The target is acyl carrier protein from Pseudomonadota.

Target sequence: MMTVSNEAIAQAIAARFNIEESRIVPDASLEDLGFDSLSQVDLAQLLRKKLGVQISDAQLSEVATVGDVLALANGKA

Starting antibody Fv, with VH and VL each numbered sequentially: VH: QVQLQESGPGLVKPSQTLSLTCSFSGFSLSTSPLNFGWIRQPSGKGLEWLAHIYSDDGKRYNPSLKSRLTISKDTSKNQVSLKITSVTAADTAVYFCARLNSVDMYFDDWGQGTLVTVSS VL: DIQMTQSTSSLSASVGDRVTITCRASQDISDFLSWYQQKPGKAVKLLIYYADNLQSGVPSRFSGSGSGTDYTLTISSLQQEDFATYFCLQGYSRPLTFGQGTKLEIK

This is the structural model for those sequences.
Amino acid sequence: MMTVSNEAIAQAIAARFNIEESRIVPDASLEDLGFDSLSQVDLAQLLRKKLGVQISDAQLSEVATVGDVLALANGKA
Amino acid sequence: QVQLQESGPGLVKPSQTLSLTCSFSGFSLSTSPLNFGWIRQPSGKGLEWLAHIYSDDGKRYNPSLKSRLTISKDTSKNQVSLKITSVTAADTAVYFCARLNSVDMYFDDWGQGTLVTVSS
Amino acid sequence: DIQMTQSTSSLSASVGDRVTITCRASQDISDFLSWYQQKPGKAVKLLIYYADNLQSGVPSRFSGSGSGTDYTLTISSLQQEDFATYFCLQGYSRPLTFGQGTKLEIK
């Protein structure tokens, strides 16, 4: 019923990983935000389980920025 | 409702520093952490992003002007400011402040703009 | 830097026409694209954000579409108050960059 907004995704990421919400911007590098291969799996699980976003671990592993994550979450990739 | 008003000097001589202030009403920066940017438009030309400042005081600058720009905010005065050093005629423009949505990176509320002319 | 190109600098149309204005990015911007209306003597007004989201208070005759590098603003039935200059902005990557603008003139 309710589509998940980019703001809701950003807020969930900020809360789960203890990142300032204003750092969750399209050109932010996942690596600079502190994500590694293990925490990217946690990110994929957050998106799937908490937010209902259809995204695979493989799809997420191929992206480098928050904007790319959001594009995958919106079915744009 | 957020309302933004730019204030600037109108006329600035070459080599001087241009100082701009954006004042807000309808909220307080101390209780409503928002993001803001500065955009300019030379007469008859397109819009150019200059800088923006995040609620956590993170600052981003257009690299074409980076060494000349300083953006800051003063939460007690409900203001965001921009300084541009060493101005030339190329800095003549209408200057806008606007509220930034940082997640989707767009500007939703804009001030009316203030014209700054650089002339000797 | 991502260059935004609005290939049409000026457009003429009549009240009631369907008008499209296009914006092309030099690389994929993943729908981080917004549309703005500028009228003389008035504050710039946001119309569309994230490619196709209509801003609150904007008439429903405005819509956005596109993906990747190609984006379109549509006015489904042009009104007299719609004559203005229209800009796109990409927000995918800094520096944030605007299209050059399209001036819409009503016949």

All structures here are modeled, and every binding outcome is a prediction drawn from them rather than a measurement.

Variant 1 combines VH Y54L and VH D104N and is a better predicted binder than the starting design. In CDR-H2, the tyrosine rests against target S22 and V25, which leucine only grazes. In CDR-H3, asparagine keeps the aspartate's hydrogen bond to target N6 and adds one to E7. Replacing a negative charge with a hydrogen-bond donor beside that glutamate plausibly helps, though neither mutation is tested alone. Both enter the parent sequence.

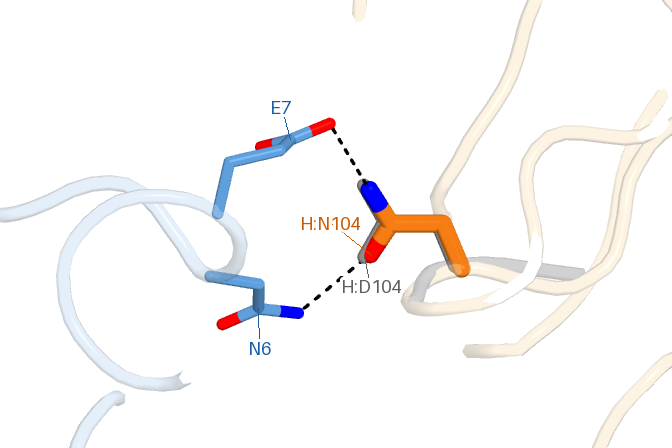
VH D104N with target N6 and E7, showing the old side chain in gray, the new one in orange and target residues in blue. Here and below, any dashes link polar atoms that lie close in one sampled model; the text counts only contacts that most of the models share.

Variant 2 introduces VL S30Y and VL G91Y, and predicted affinity falls sharply. In the parent sequence, the CDR-L1 serine lightly touches target A71 and the CDR-L3 glycine lightly touches target P26. With two tyrosines, the model finds no reliable binding arrangement. Either ring may be too bulky for its site, and neither is kept.

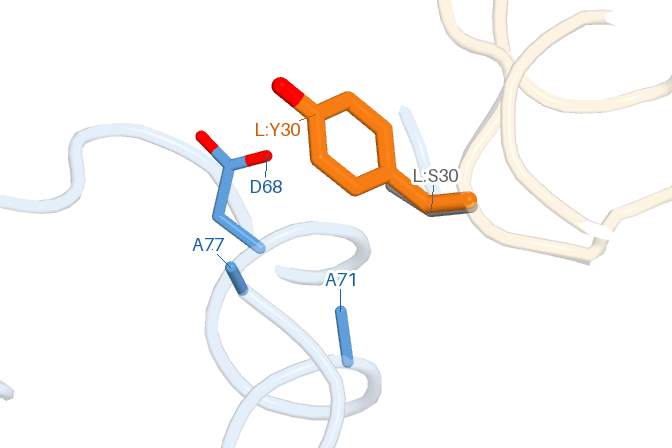
VL S30Y laid onto the parent's pose, with target D68, A71 and A77.

Variant 3, VL Y50F with VL Y92W, is predicted to bind much more weakly. In CDR-L2, phenylalanine stays against target N74 but loses the tyrosine's hydrogen bond to it and the contact with target N6. In CDR-L3, tryptophan still covers target G67 but gives up the hydrogen bond to D68. Aromatic packing alone seems a poor substitute on this polar surface, although the two losses cannot be weighed separately. The parent sequence stands.

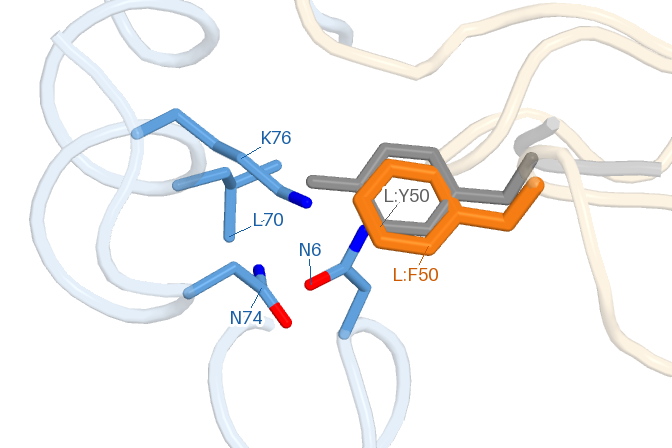
VL Y50F with target N6, L70, N74 and K76.

Variant 4 pairs VL Y50F with VH L54G and is a poorer predicted binder. The phenylalanine again lacks the target N6 contact and N74 hydrogen bond, while glycine removes the leucine's faint contact with target S22 and V25. The drop is smaller than in variant 3, suggesting that the accompanying mutation matters too. Both mutations are dropped.

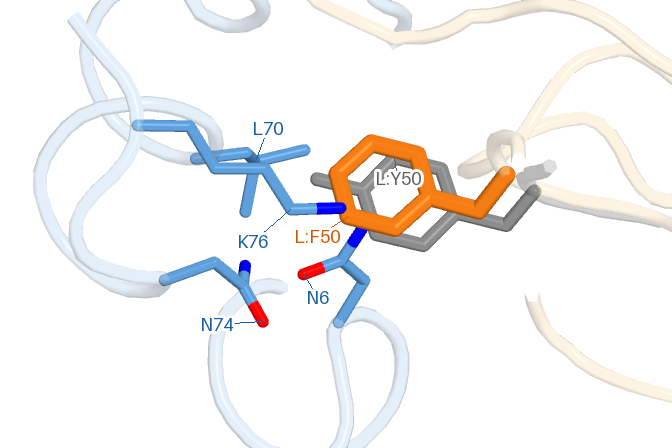
VL Y50F in this variant, beside target N6, L70, N74 and K76.

Variant 5 carries only VL G91Q and is far less likely to bind, by the model. The glycine just brushes target P26, yet with glutamine the complex cannot be placed with confidence. So slight a contact does not explain the loss. CDR-L3 may need the space glycine leaves, or a backbone shape it allows. Glycine stays.

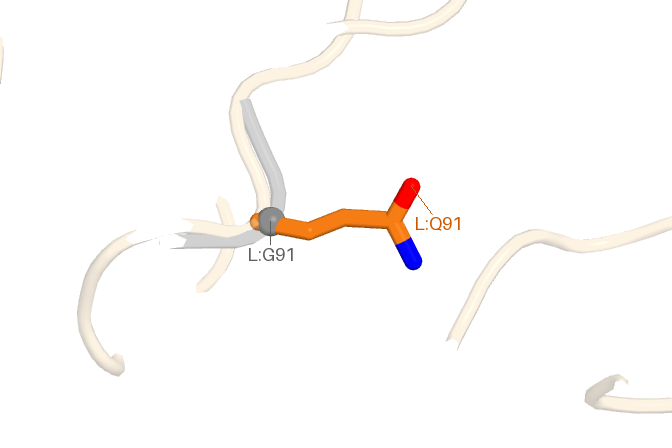
VL G91Q laid onto the parent's pose, with no target residue near enough to draw.

With VL D31G, variant 6, predicted affinity rises. The CDR-L1 aspartate lies against target K76 and forms a salt bridge with it, whereas glycine hardly reaches the lysine. VL Y50 also loses its hydrogen bond to target N74. These losses do not account for the gain; perhaps glycine lets the loop settle more comfortably, and an exposed salt bridge is often worth little. The mutation joins the parent sequence.

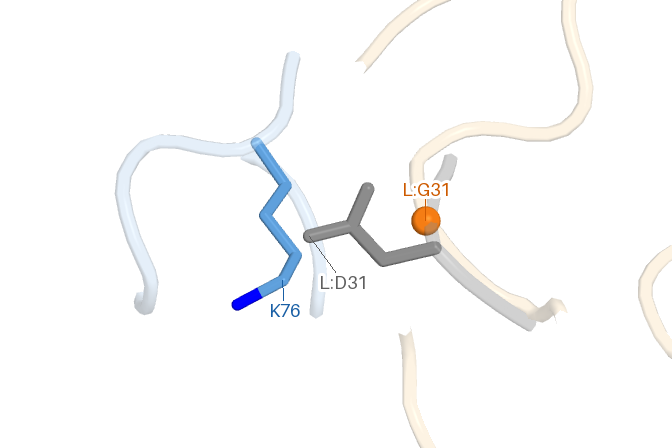
VL D31G with target K76.

Variant 7, VL S30W, is a much poorer predicted binder. Serine only skims target A71 and K76, while tryptophan presses against A71 and A77, and VL Y92 gains contact with target G67. The added packing does not explain the result. One possibility is that a large, mostly nonpolar ring fits badly near the charged target D68. It is not carried forward.

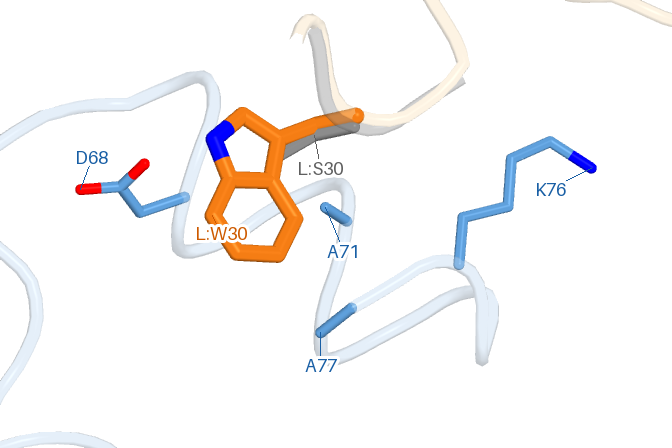
VL S30W with target D68, A71, K76 and A77.

Variant 8 changes CDR-H3 with VH S102I and VH N104L and is predicted to bind far more weakly. In the parent sequence, the serine sits lightly against target I24, V25 and P26, and the asparagine hydrogen-bonds to target N6 and E7. The variant has no dependable docked structure. Leucine's side chain cannot make those bonds, and isoleucine may crowd the target loop, so either could be responsible. Neither is retained.

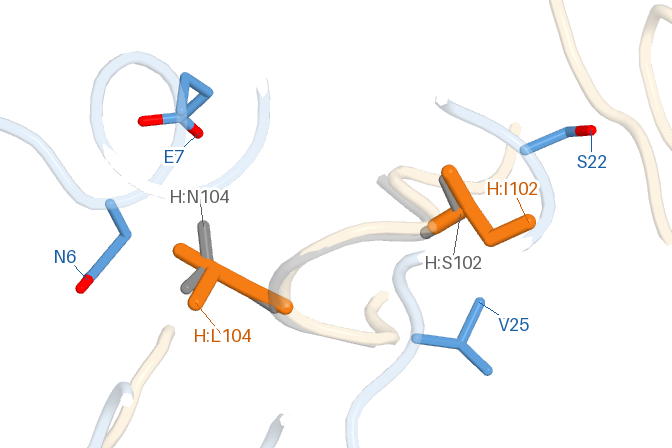
VH S102I and VH N104L with target N6, E7, S22 and V25.

In variant 9, VH N101K and VH M105V, predicted affinity falls steeply. The asparagine's hydrogen bond to target E7 disappears, and lysine finds no lasting partner despite its complementary charge. Methionine spans target V25 and P26, but the shorter valine reaches only P26. New packing between VH N104 and target N6 apparently cannot make up for these CDR-H3 losses, and the parent sequence is unchanged.

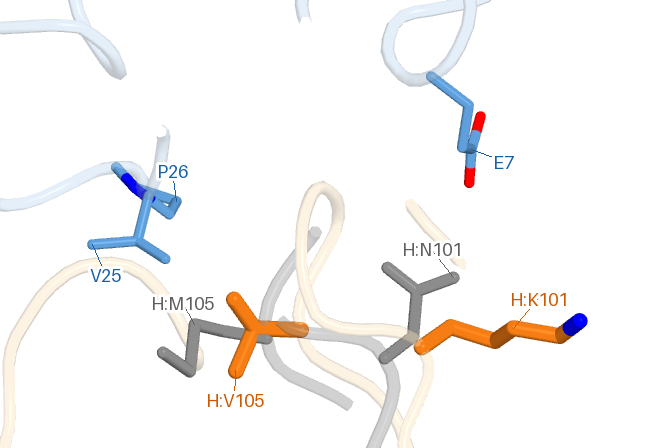
VH M105V and VH N101K with target E7, V25 and P26.

Variant 10, VH N101T alone, is less likely to bind, by the model. Threonine loses the hydrogen bond to target E7 and makes no stable contact of its own, although VL Y92 gains packing against target G67. Since lysine also misses E7, asparagine's particular reach and amide geometry probably suit this site. It remains in place.

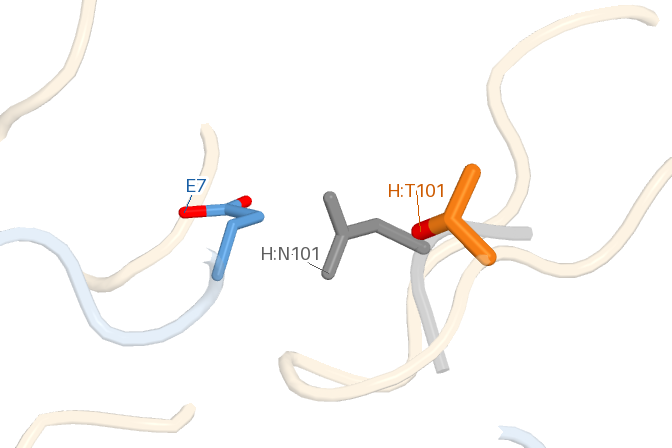
VH N101T with target E7.

Variant 11 brings together VH V103A and VL F32K and is a far poorer predicted binder. The CDR-H3 valine nestles against target N6 and A10 on a helix, and the CDR-L1 phenylalanine covers target P26, G67 and L70. After the mutations, the binding mode is uncertain. Shrinking one hydrophobic contact and putting a charge into another likely undermines the fit, in unknown shares. Both are discarded.

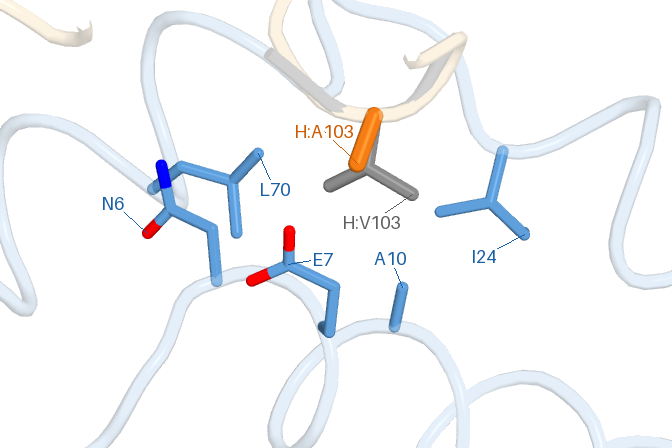
VH V103A laid onto the parent's pose, with target N6, E7, A10, I24 and L70.

Variant 12, VL G91L plus VL Y92W, is much less likely to bind, by the model. The parent's glancing contact with target P26 and hydrogen bond to target D68 give way to a poorly defined complex. Variant 5 suggests that replacing the glycine could be enough, though losing the tyrosine hydroxyl may add to the cost. The parent sequence is kept.

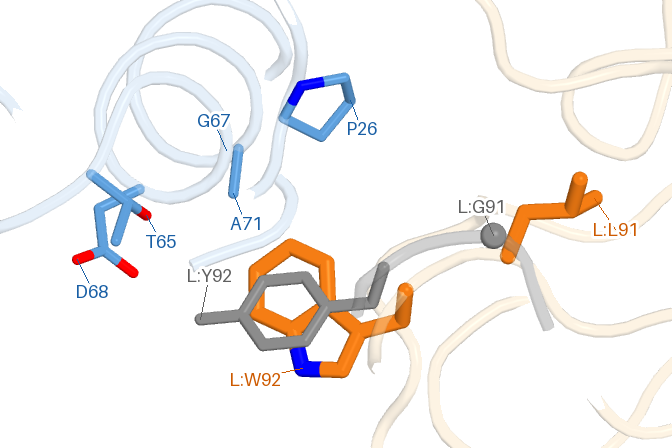
VL Y92W and VL G91L with target P26, T65, G67, D68 and A71.

For variant 13, VH S102D with VH N104E, predicted affinity falls a long way. Acids replace the serine bordering target I24 to P26 and the asparagine bonded to target N6 and E7, and no convincing complex emerges. Repulsion from target E7 is a reasonable inference, consistent with variant 1, but the effect of each acid is unresolved. Neither goes forward.

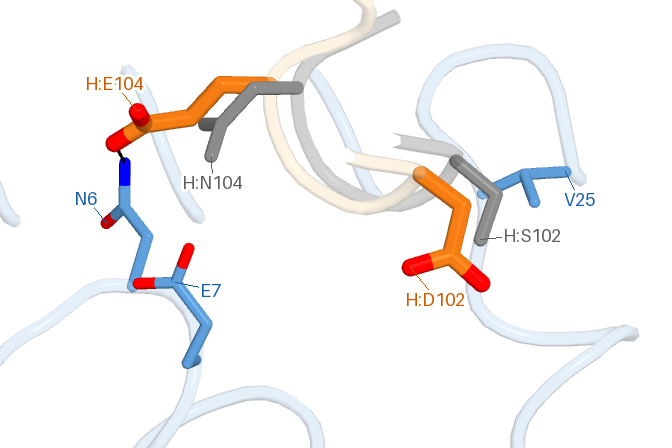
VH N104E and VH S102D with target N6, E7 and V25.

Variant 14 has VL G91F and VL R94Y and is predicted to bind much more weakly. The CDR-L3 arginine holds target D27 through a salt bridge and a backbone hydrogen bond, while the glycine lies at the edge of target P26. The variant settles into no trustworthy orientation. Tyrosine cannot supply the charge pair, but replacing the glycine may itself explain the result. Both mutations are set aside.

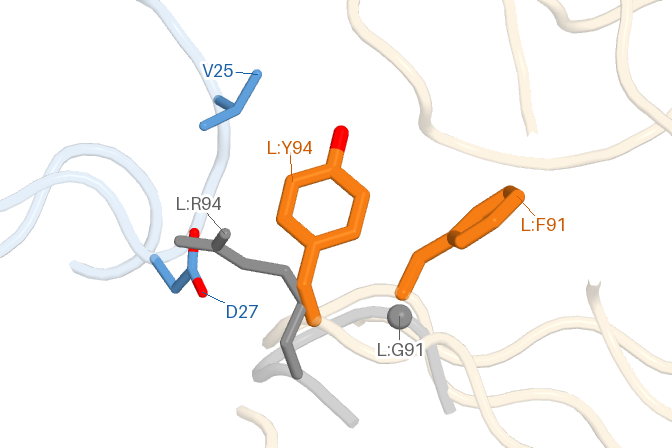
VL R94Y and VL G91F with target V25 and D27.

Variant 15 has VH S55G and VL S30K and is predicted to bind more tightly. Where VL S30 only grazes target A71 and K76, lysine lies along A71 and A77 and forms a salt bridge with D68. VL R94 also gains packing against target D27. In CDR-H2, glycine loses the serine's faint contact with target S22, and VH D56 no longer touches or hydrogen-bonds to that residue. Tryptophan reaches the same alanines in variant 7, so the new charge pair is a plausible source of the gain, though VH S55G may contribute. Both mutations are kept.

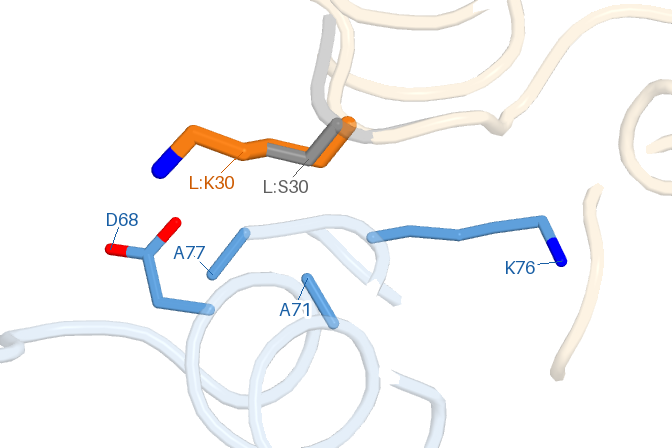
VL S30K with target D68, A71, K76 and A77.

Variant 15 is the best design overall. It carries VH Y54L, S55G and D104N with VL S30K and D31G, and it is a far better predicted binder than the start, with a confidently modeled interface.

Final sequence: VH: QVQLQESGPGLVKPSQTLSLTCSFSGFSLSTSPLNFGWIRQPSGKGLEWLAHILGDDGKRYNPSLKSRLTISKDTSKNQVSLKITSVTAADTAVYFCARLNSVNMYFDDWGQGTLVTVSS VL: DIQMTQSTSSLSASVGDRVTITCRASQDIKGFLSWYQQKPGKAVKLLIYYADNLQSGVPSRFSGSGSGTDYTLTISSLQQEDFATYFCLQGYSRPLTFGQGTKLEIK

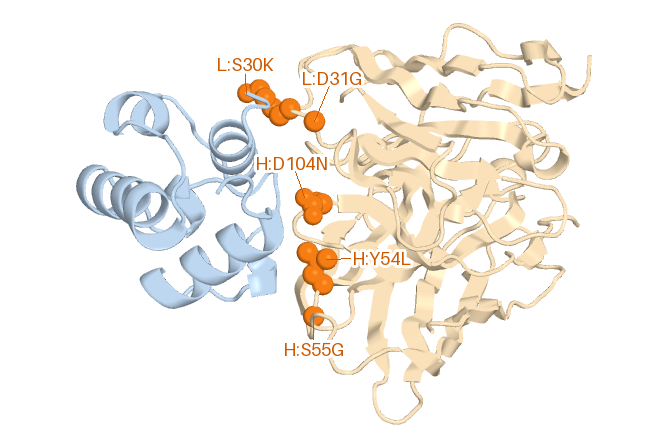
The whole final complex, with the target in pale blue, the binder in pale orange and side chains that differ from the start as orange spheres.

Against this target, the predictions favor neutral amides at VH 101 and 104, hydrogen-bonding to the helix that bears target N6 and E7. They also favor hydrophobic cover from VH V103 near target A10, VH M105 over target V25 and P26, and VL F32 across target P26, G67 and L70. Complementary charges complete the modeled interface: VL K30, R94 and D52 pair with target D68, D27 and K76, respectively. Tyrosine is favored at VL 92, where it hydrogen-bonds to target D68, and at VL 50, where it rests against target N6, N74 and K76. Many of these preferences come from paired mutations, and VL D52 is never varied.

The CDR-H2 contacts with target S22, the VL D31 salt bridge and the VL Y50 hydrogen bond appear dispensable. The predictions argue against bulky aromatics at VL 30, against acidic or hydrophobic pairs at VH 102 and 104, and most consistently against replacing the glycine at VL 91.